The target is a bacterial MmcQ/YjbR family DNA-binding protein.

Target sequence: MSLHTRAGFTDFVTGLPGVTVHEQWESLVAKVGGKAFALLGDGSWQVVFKVPEETFEILTTQEGVVQAAYFAKRQWVSVERGALDDEALKAYVARSHRTIAGKLTRKIQAELGLEAYLAEASGRTA

Starting minibinder sequence: MTKRELRYVVLAYLEEYMRARNAAGPGDLEELRALKRGIVESLRRNVREVFGDSEAGEPFRRGLEDMLESDDEVDWYLHFMAKILKRLL

All structures and binding outcomes here are computed predictions, and none has been measured in an experiment.

## Candidate 1: D72Y

Each candidate is made from the template, the best design so far, which for now is the starting minibinder. It has no reliable modelled position on the target, so the contacts of its Asp72, in helix 4, are unknown. Is D72Y positive, negative or null for affinity?

Negative, the prediction says. An aromatic ring replaces a negative charge, but the binder's placement stays uncertain, so no contact explains the decline.

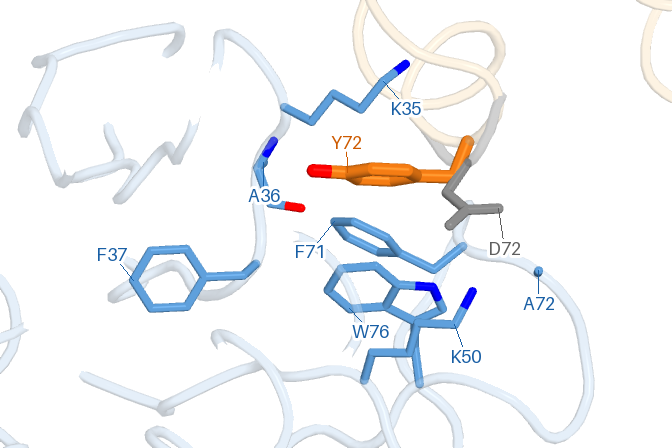
D72Y is shown with the old side chain in gray, the new one in orange and target residues in blue, including Lys50, Phe71 and Trp76. In every panel, a dashed line is a polar contact in that particular model; the text goes by what most predictions agree on, which may be fewer bonds.

## Candidate 2: R21V

The binder's Arg21 sits in helix 1, with no partner that can be assigned. Does R21V leave affinity intact?

No, predicted affinity drops. Valine lacks arginine's reach, charge and side-chain hydrogen bonding, but without a trustworthy complex there is no telling which matters.

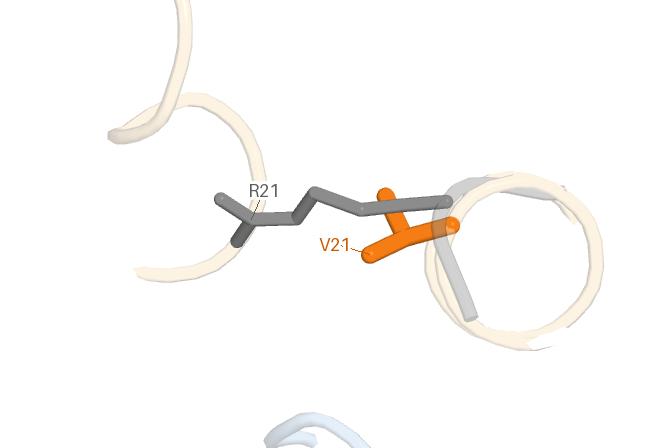
R21V is shown with the old binder laid onto the new pose and no target residue near enough to draw.

## Candidate 3: D66H

Asp66 lies in the binder's helix 3, its contacts also unknown. Does D66H reduce affinity for the target?

Yes, computed affinity decreases. A small acid becomes a larger, mostly neutral ring, and the docking remains too doubtful to supply a reason.

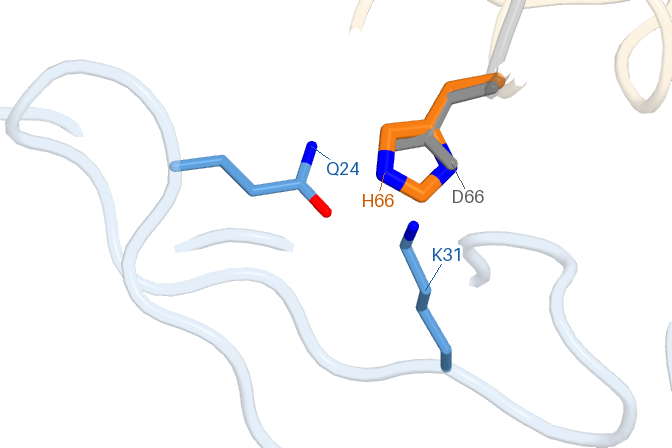
D66H is shown with the target's Gln24 and Lys31.

## Candidate 4: R87I

The binder's Arg87 is near the end of helix 4 and has no established partner. Does R87I strengthen binding?

No, binding is predicted to get weaker. Isoleucine puts a branched hydrocarbon where a flexible, charged side chain was. The binder still finds no convincing position, leaving the cause open.

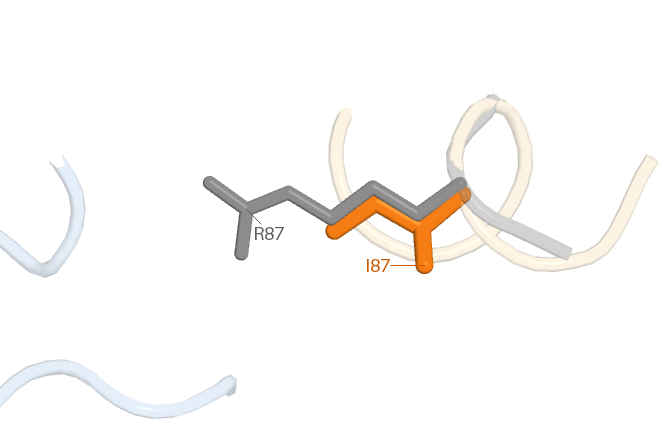
R87I is shown with the old binder superimposed on the new pose, where no target residue is close enough to appear.

## Candidate 5: D72L

This mutation returns to the binder's Asp72, whose surroundings remain unresolved. Does D72L improve binding?

No, it makes modelled binding worse. Leucine branches much as aspartate does but is nonpolar, so the loss of polarity may matter, although no dependable contacts confirm it.

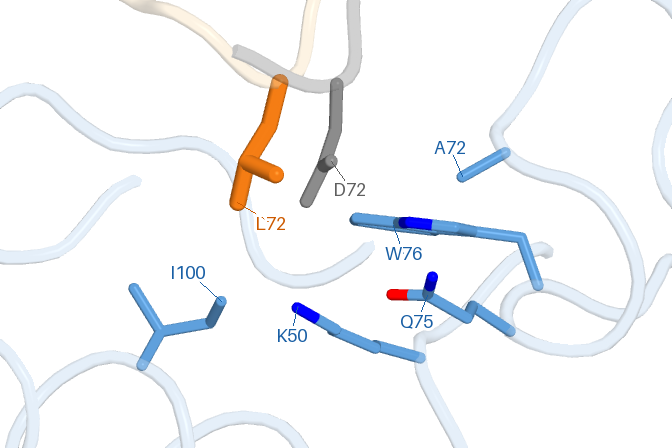
D72L is shown among the target's Lys50, Ala72, Gln75, Trp76 and Ile100.

## Candidate 6: L14K

Leu14 is a hydrophobic residue in the binder's helix 1, with no target contact that can be trusted. Does L14K help, hurt or make no difference?

It hurts predicted binding. A charge is costly if the position is partly buried, but with the complex still uncertain this is only a guess.

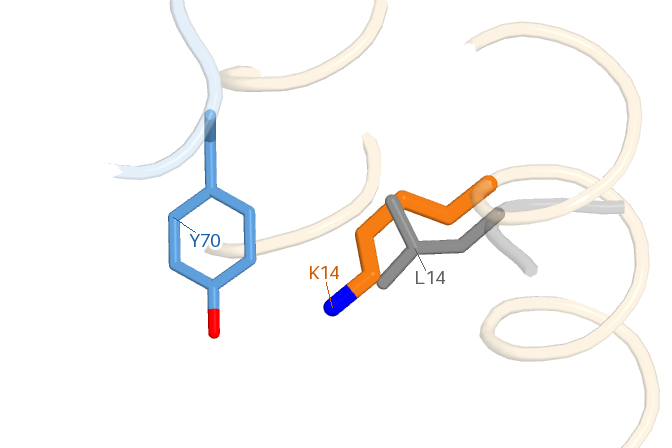
L14K is shown beside the target's Tyr70.

## Candidate 7: D72V

Here the binder's Asp72, still without known partners, becomes a small hydrophobic residue. Is D72V positive, negative or null for affinity?

Negative, by the computed ranking. Valine removes the charge and is generally a poor fit for helices. Either could contribute, and the unsettled docking cannot separate them.

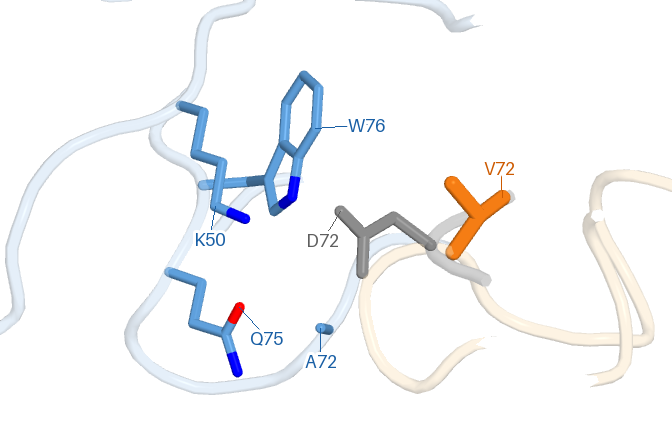
D72V is shown with the target's Lys50, Ala72, Gln75 and Trp76.

## Candidate 8: D72M

Methionine brings a flexible, unbranched side chain to the same unresolved site in helix 4. Does D72M preserve the binder's affinity?

No, affinity is expected to drop, and the placement is again unreliable. Methionine suits helices well, so poor helix formation is unlikely to be the common problem at this position.

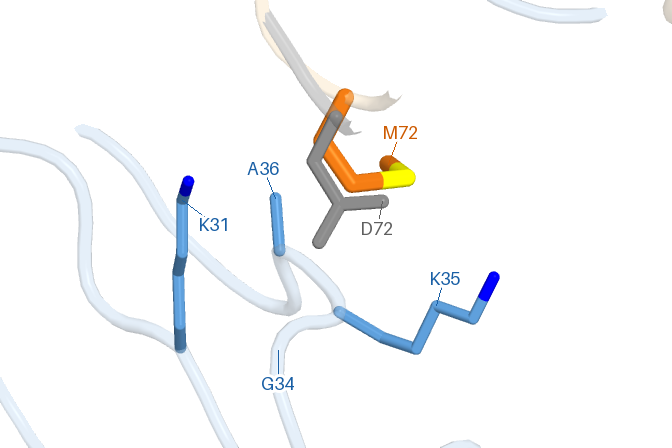
D72M is shown with the old binder laid onto the new pose, near the target's Lys31, Gly34, Lys35 and Ala36.

## Candidate 9: D72N

Asparagine keeps the size and polarity of the binder's Asp72, whatever that residue touches, but drops the charge. Does D72N reduce affinity?

Yes, predicted affinity decreases. There is no dependable complex to inspect, but tyrosine, leucine, valine, methionine and asparagine all rank below aspartate. The simplest inference is that the negative charge itself matters.

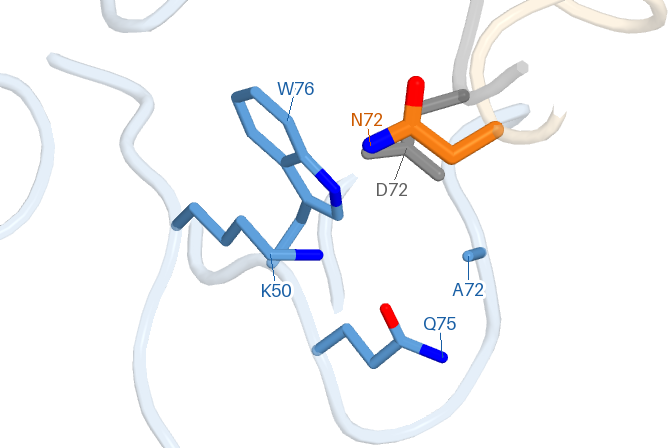
D72N is shown alongside the target's Lys50, Ala72, Gln75 and Trp76.

## Candidate 10: D75A

Asp75 lies about one turn further along the binder's helix 4, and its contacts are equally unknown. Does D75A strengthen binding?

Yes, predicted binding is far stronger, and this candidate becomes the template. The binder now takes a well-defined position, with Ala75 resting against the target's Tyr70.

A carboxylate pressed against an aromatic ring would give up water for little in return, whereas a methyl group fits there comfortably. That probably explains the gain, and alanine's preference for helices may add to it.

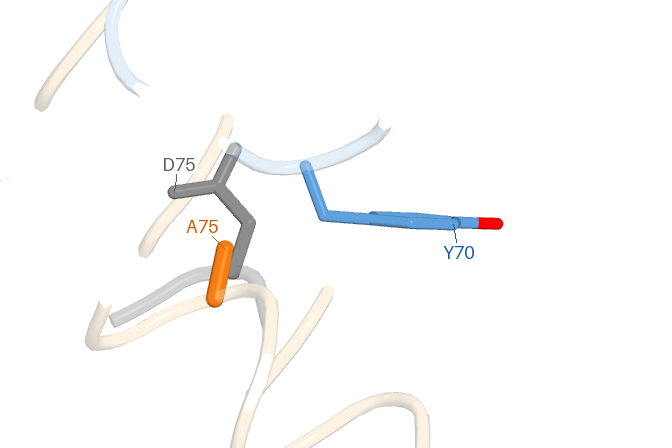
D75A is shown next to the target's Tyr70.

## Candidate 11: N22D, F80H and I84R

In the template, Asn22 of helix 1 only grazes the target's Lys73. In helix 4, Phe80 lies against the target's Trp25 and Asp42, and Ile84 also meets Trp25. Do N22D, F80H and I84R together improve binding?

Yes, modelled binding improves, and all three are carried forward. Asp22 forms a salt bridge with Lys73, while His80 and Arg84 both stay against Trp25. Elsewhere, the binder's Trp76 shifts its packing from the target's Gln24 to Trp25, and the binder's Tyr77 gains a hydrogen bond to Gln24. The binder's Asp66 and Glu73 lose their packing against the target's Lys31 and Ala36, respectively.

The new charge pair is a plausible contributor, and Trp25 appears to accept polar neighbors that offer a flat group or a long chain. No single mutation can be credited, since they arrive together.

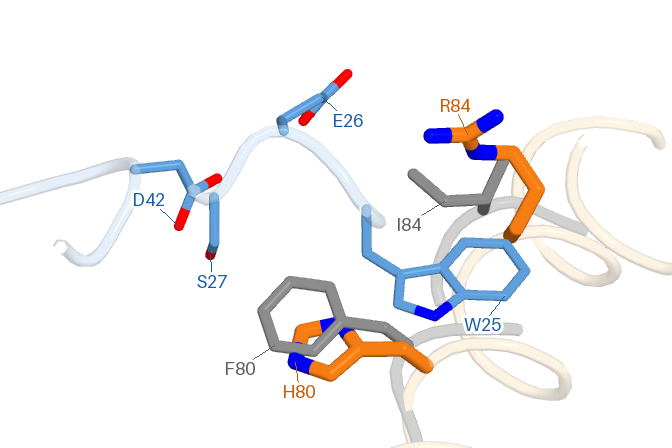
F80H and I84R are shown with the target's Trp25, Glu26, Ser27 and Asp42.

## Candidate 12: D22N and W76L

The binder's Asp22 pairs with the target's Lys73. The binder's Trp76, in helix 4, nestles among the target's Trp25, Ser27, Val29, Leu39 and Phe71, and its backbone hydrogen-bonds to that of the target's Tyr70. Do D22N and W76L help, hurt or make no difference?

They hurt predicted binding badly, so the template stands. Asn22 has a backbone hydrogen bond with Lys73 in place of the salt bridge. Leu76 keeps the backbone bond and touches Tyr70 and Phe71, but no longer reaches the rest of the pocket. The binder's Arg21 and Asp66 also lose hydrogen bonds, and new contacts elsewhere, such as its Lys83 against Trp25, do not compensate.

An underfilled pocket is the likeliest cause, though its effect cannot be separated from that of the lost charge.

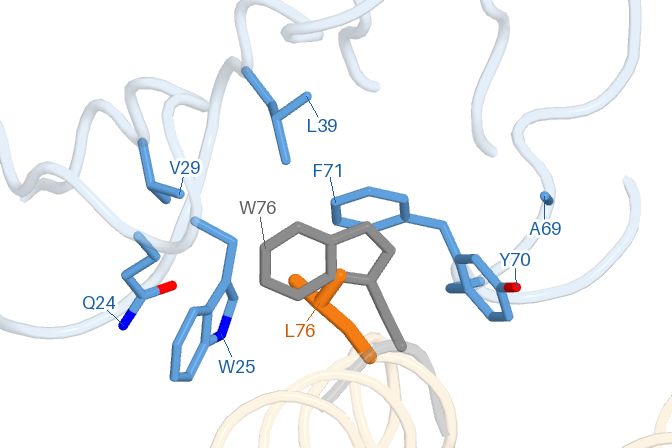
W76L is shown with target residues including Trp25, Val29, Leu39, Tyr70 and Phe71.

## Candidate 13: S70D

The binder's Ser70 sits in the loop between helices 3 and 4 and makes no lasting contact with the target. Is S70D positive, negative or null for affinity?

Positive, according to the prediction, and the mutation joins the template. Asp70 lies against the target's Lys35 and hydrogen-bonds to the backbone of its Ala36. The binder's Glu73 now touches Ala36 and takes over from Asp66 in the salt bridge with the target's Lys31, while the binder's Arg21 meets the target's Ala72. Lys35 loses its salt bridge with the binder's Asp71, but is also no longer close to the like charge of the binder's Arg33.

Aspartate is a good acceptor for a backbone NH, particularly beside a lysine, so it probably anchors this loop.

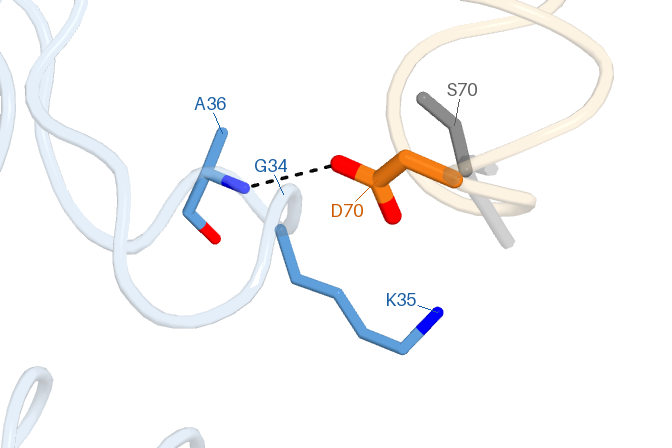
S70D is shown with the target's Gly34, Lys35 and Ala36.

## Candidate 14: E69S

Glu69, in the binder's helix 3, leans on the target's Gly34 and makes a backbone hydrogen bond to its Lys35. Does E69S leave affinity intact?

No, computed affinity drops, and Glu69 stays. Serine keeps the backbone bond but loses Gly34, and the binder's Arg21 slips off the target's Ala72. The cost may come from reduced packing, or from removing a negative charge near the target's lysines.

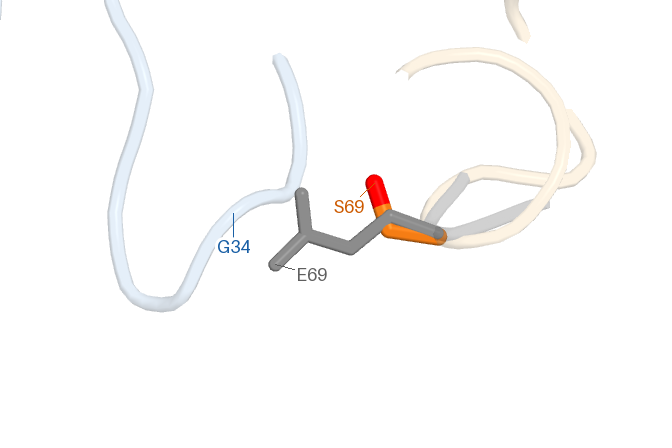
E69S is shown beside the target's Gly34.

## Candidate 15: E69R and H80K

The template's Glu69 contacts the target's Gly34 and Lys35, and its His80 rests on the target's Trp25. Do E69R and H80K reduce affinity?

Yes, modelled affinity decreases, and neither is kept. Both new residues preserve the old contacts, and Lys80 adds a salt bridge with the target's Asp42. The binder's Glu73 loses the target's Lys31 and Ala36, with Asp66 picking up Lys31. The target's Ala72 now meets the binder's Asp72 instead of Arg21.

A positive charge near Lys35 may be unfavorable, which would agree with the serine result in pointing to an acid at position 69. H80K could also be responsible.

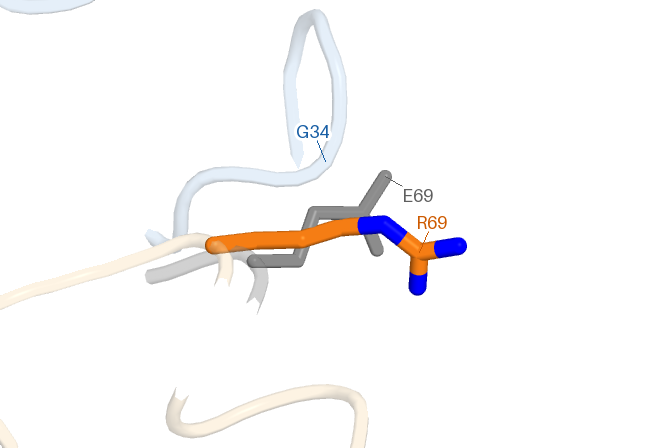
E69R is shown next to the target's Gly34.

## Candidate 16: L14F

In the current template, Leu14 of helix 1 sits against the target's Tyr70. Does L14F strengthen binding?

No, predicted binding gets much weaker, and leucine is retained. Phe14 still touches Tyr70, but the binder's Arg21 and Asp22 lose their packing against the target's Ala72 and Lys73. The binder's Asp72 gains contact with Ala72, and the salt bridge to the target's Lys31 passes from Glu73 to Asp66.

The bulkier ring may nudge helix 1 out of place. Since lysine also fares worse in the starting design, this position seems to favor a medium-sized aliphatic side chain.

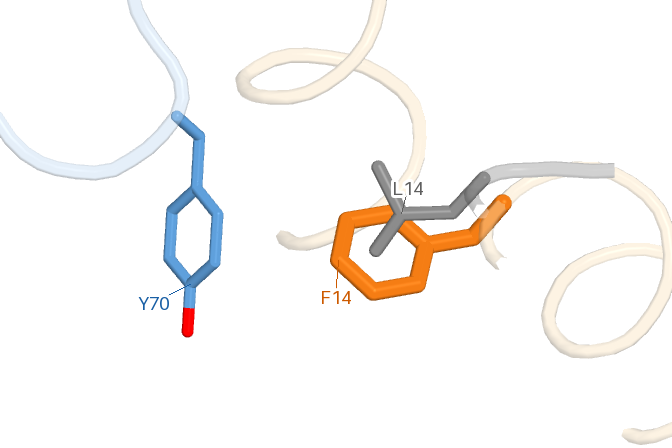
L14F is shown with the target's Tyr70.

## Candidate 17: Y8E and Y77H

The binder's Tyr8, in helix 1, has no consistent target contact. Its Tyr77, in helix 4, lies against the target's Gln24 and Trp25 and hydrogen-bonds to the target's Lys31. Do Y8E and Y77H improve binding?

Yes, they are predicted to, and this becomes the template. His77 stays against Gln24 and now hydrogen-bonds to Trp25. The binder's Arg62 also settles against Gln24, and its Asp66 regains a salt bridge with Lys31.

The smaller ring may leave room for these neighbors. Glu8 makes no regular contact either, but it could act through overall charge or the binder's fold, so the credit remains with the pair.

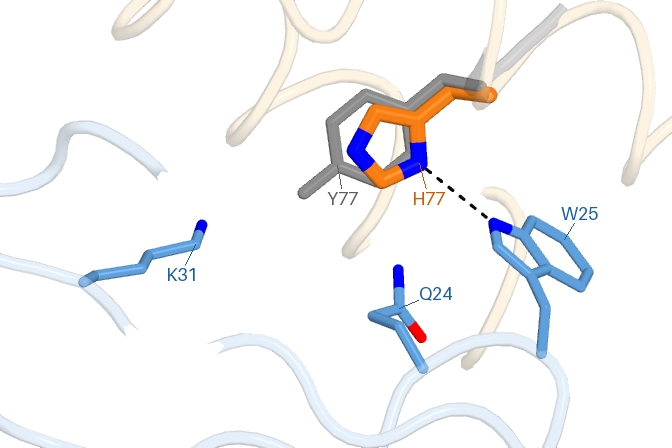
Y77H is shown with the target's Gln24, Trp25 and Lys31.

## Candidate 18: D66N

Asp66, in the template's helix 3, forms a salt bridge with the target's Lys31. Does D66N help, hurt or make no difference?

It is about neutral for predicted binding, and the template keeps aspartate. Asn66 hydrogen-bonds to the target's Gln24 and Lys31, which plausibly offsets the lost salt bridge. Given histidine's poorer showing in the starting design, size and shape may matter more here than charge.

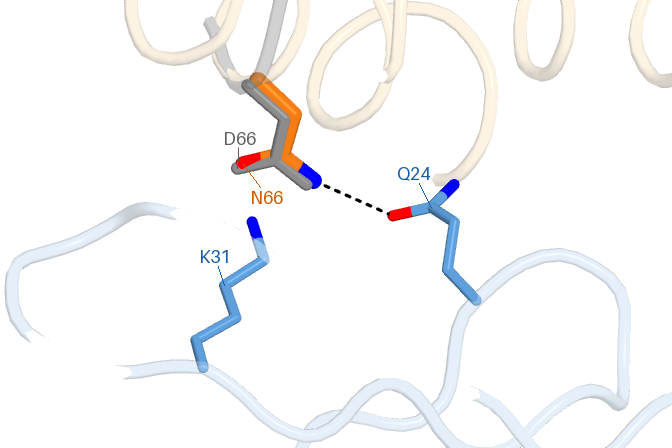
D66N is shown alongside the target's Gln24 and Lys31.

## The best design and what the target favors

Candidate 17 ranks best overall, far above the start, and its interface is predicted with confidence. It carries Y8E, N22D, S70D, D75A, Y77H, F80H and I84R.

Final sequence: MTKRELREVVLAYLEEYMRARDAAGPGDLEELRALKRGIVESLRRNVREVFGDSEAGEPFRRGLEDMLEDDDEVAWHLHHMAKRLKRLL

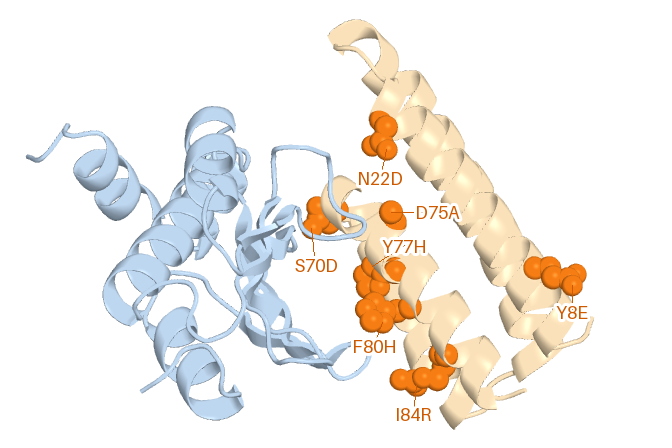
The whole final complex is shown with the target in pale blue, the binder in pale orange and the side chains that differ from the start as orange spheres.

The predictions favor an interface built on helix 4, with a large aromatic residue, the binder's Trp76, filling the pocket lined by the target's Trp25, Val29, Leu39 and Phe71. On one side, the target's Tyr70 takes nonpolar packing from a small Ala75 and from Leu14 and Met18, while the binder's His79 hydrogen-bonds to it and Arg21 to its backbone. On the other, the target's Trp25 accepts a more mixed surround of the binder's Pro59, Phe60, His77, His80, Met81 and Arg84.

Around this core, the predictions favor acids facing the target's lysines: the binder's Asp22 at Lys73, Asp66 and Glu73 at Lys31, Glu69 and Asp70 at Lys35, and Asp72 at Lys50. Asparagine serves about as well at position 66. The binder's basic Lys83 and Arg87 complement the target's Asp42 and Glu26.

On the binder, the predictions argue against aspartate at 75 and against lysine or phenylalanine at 14. They also disfavor serine at 69 and, in the starting design, removing the acid at 72, placing histidine at 66, or swapping Arg21 or Arg87 for a branched hydrophobic residue. Shrinking Trp76 and reversing the charge at 69 look unfavorable too, although each is seen only alongside another mutation.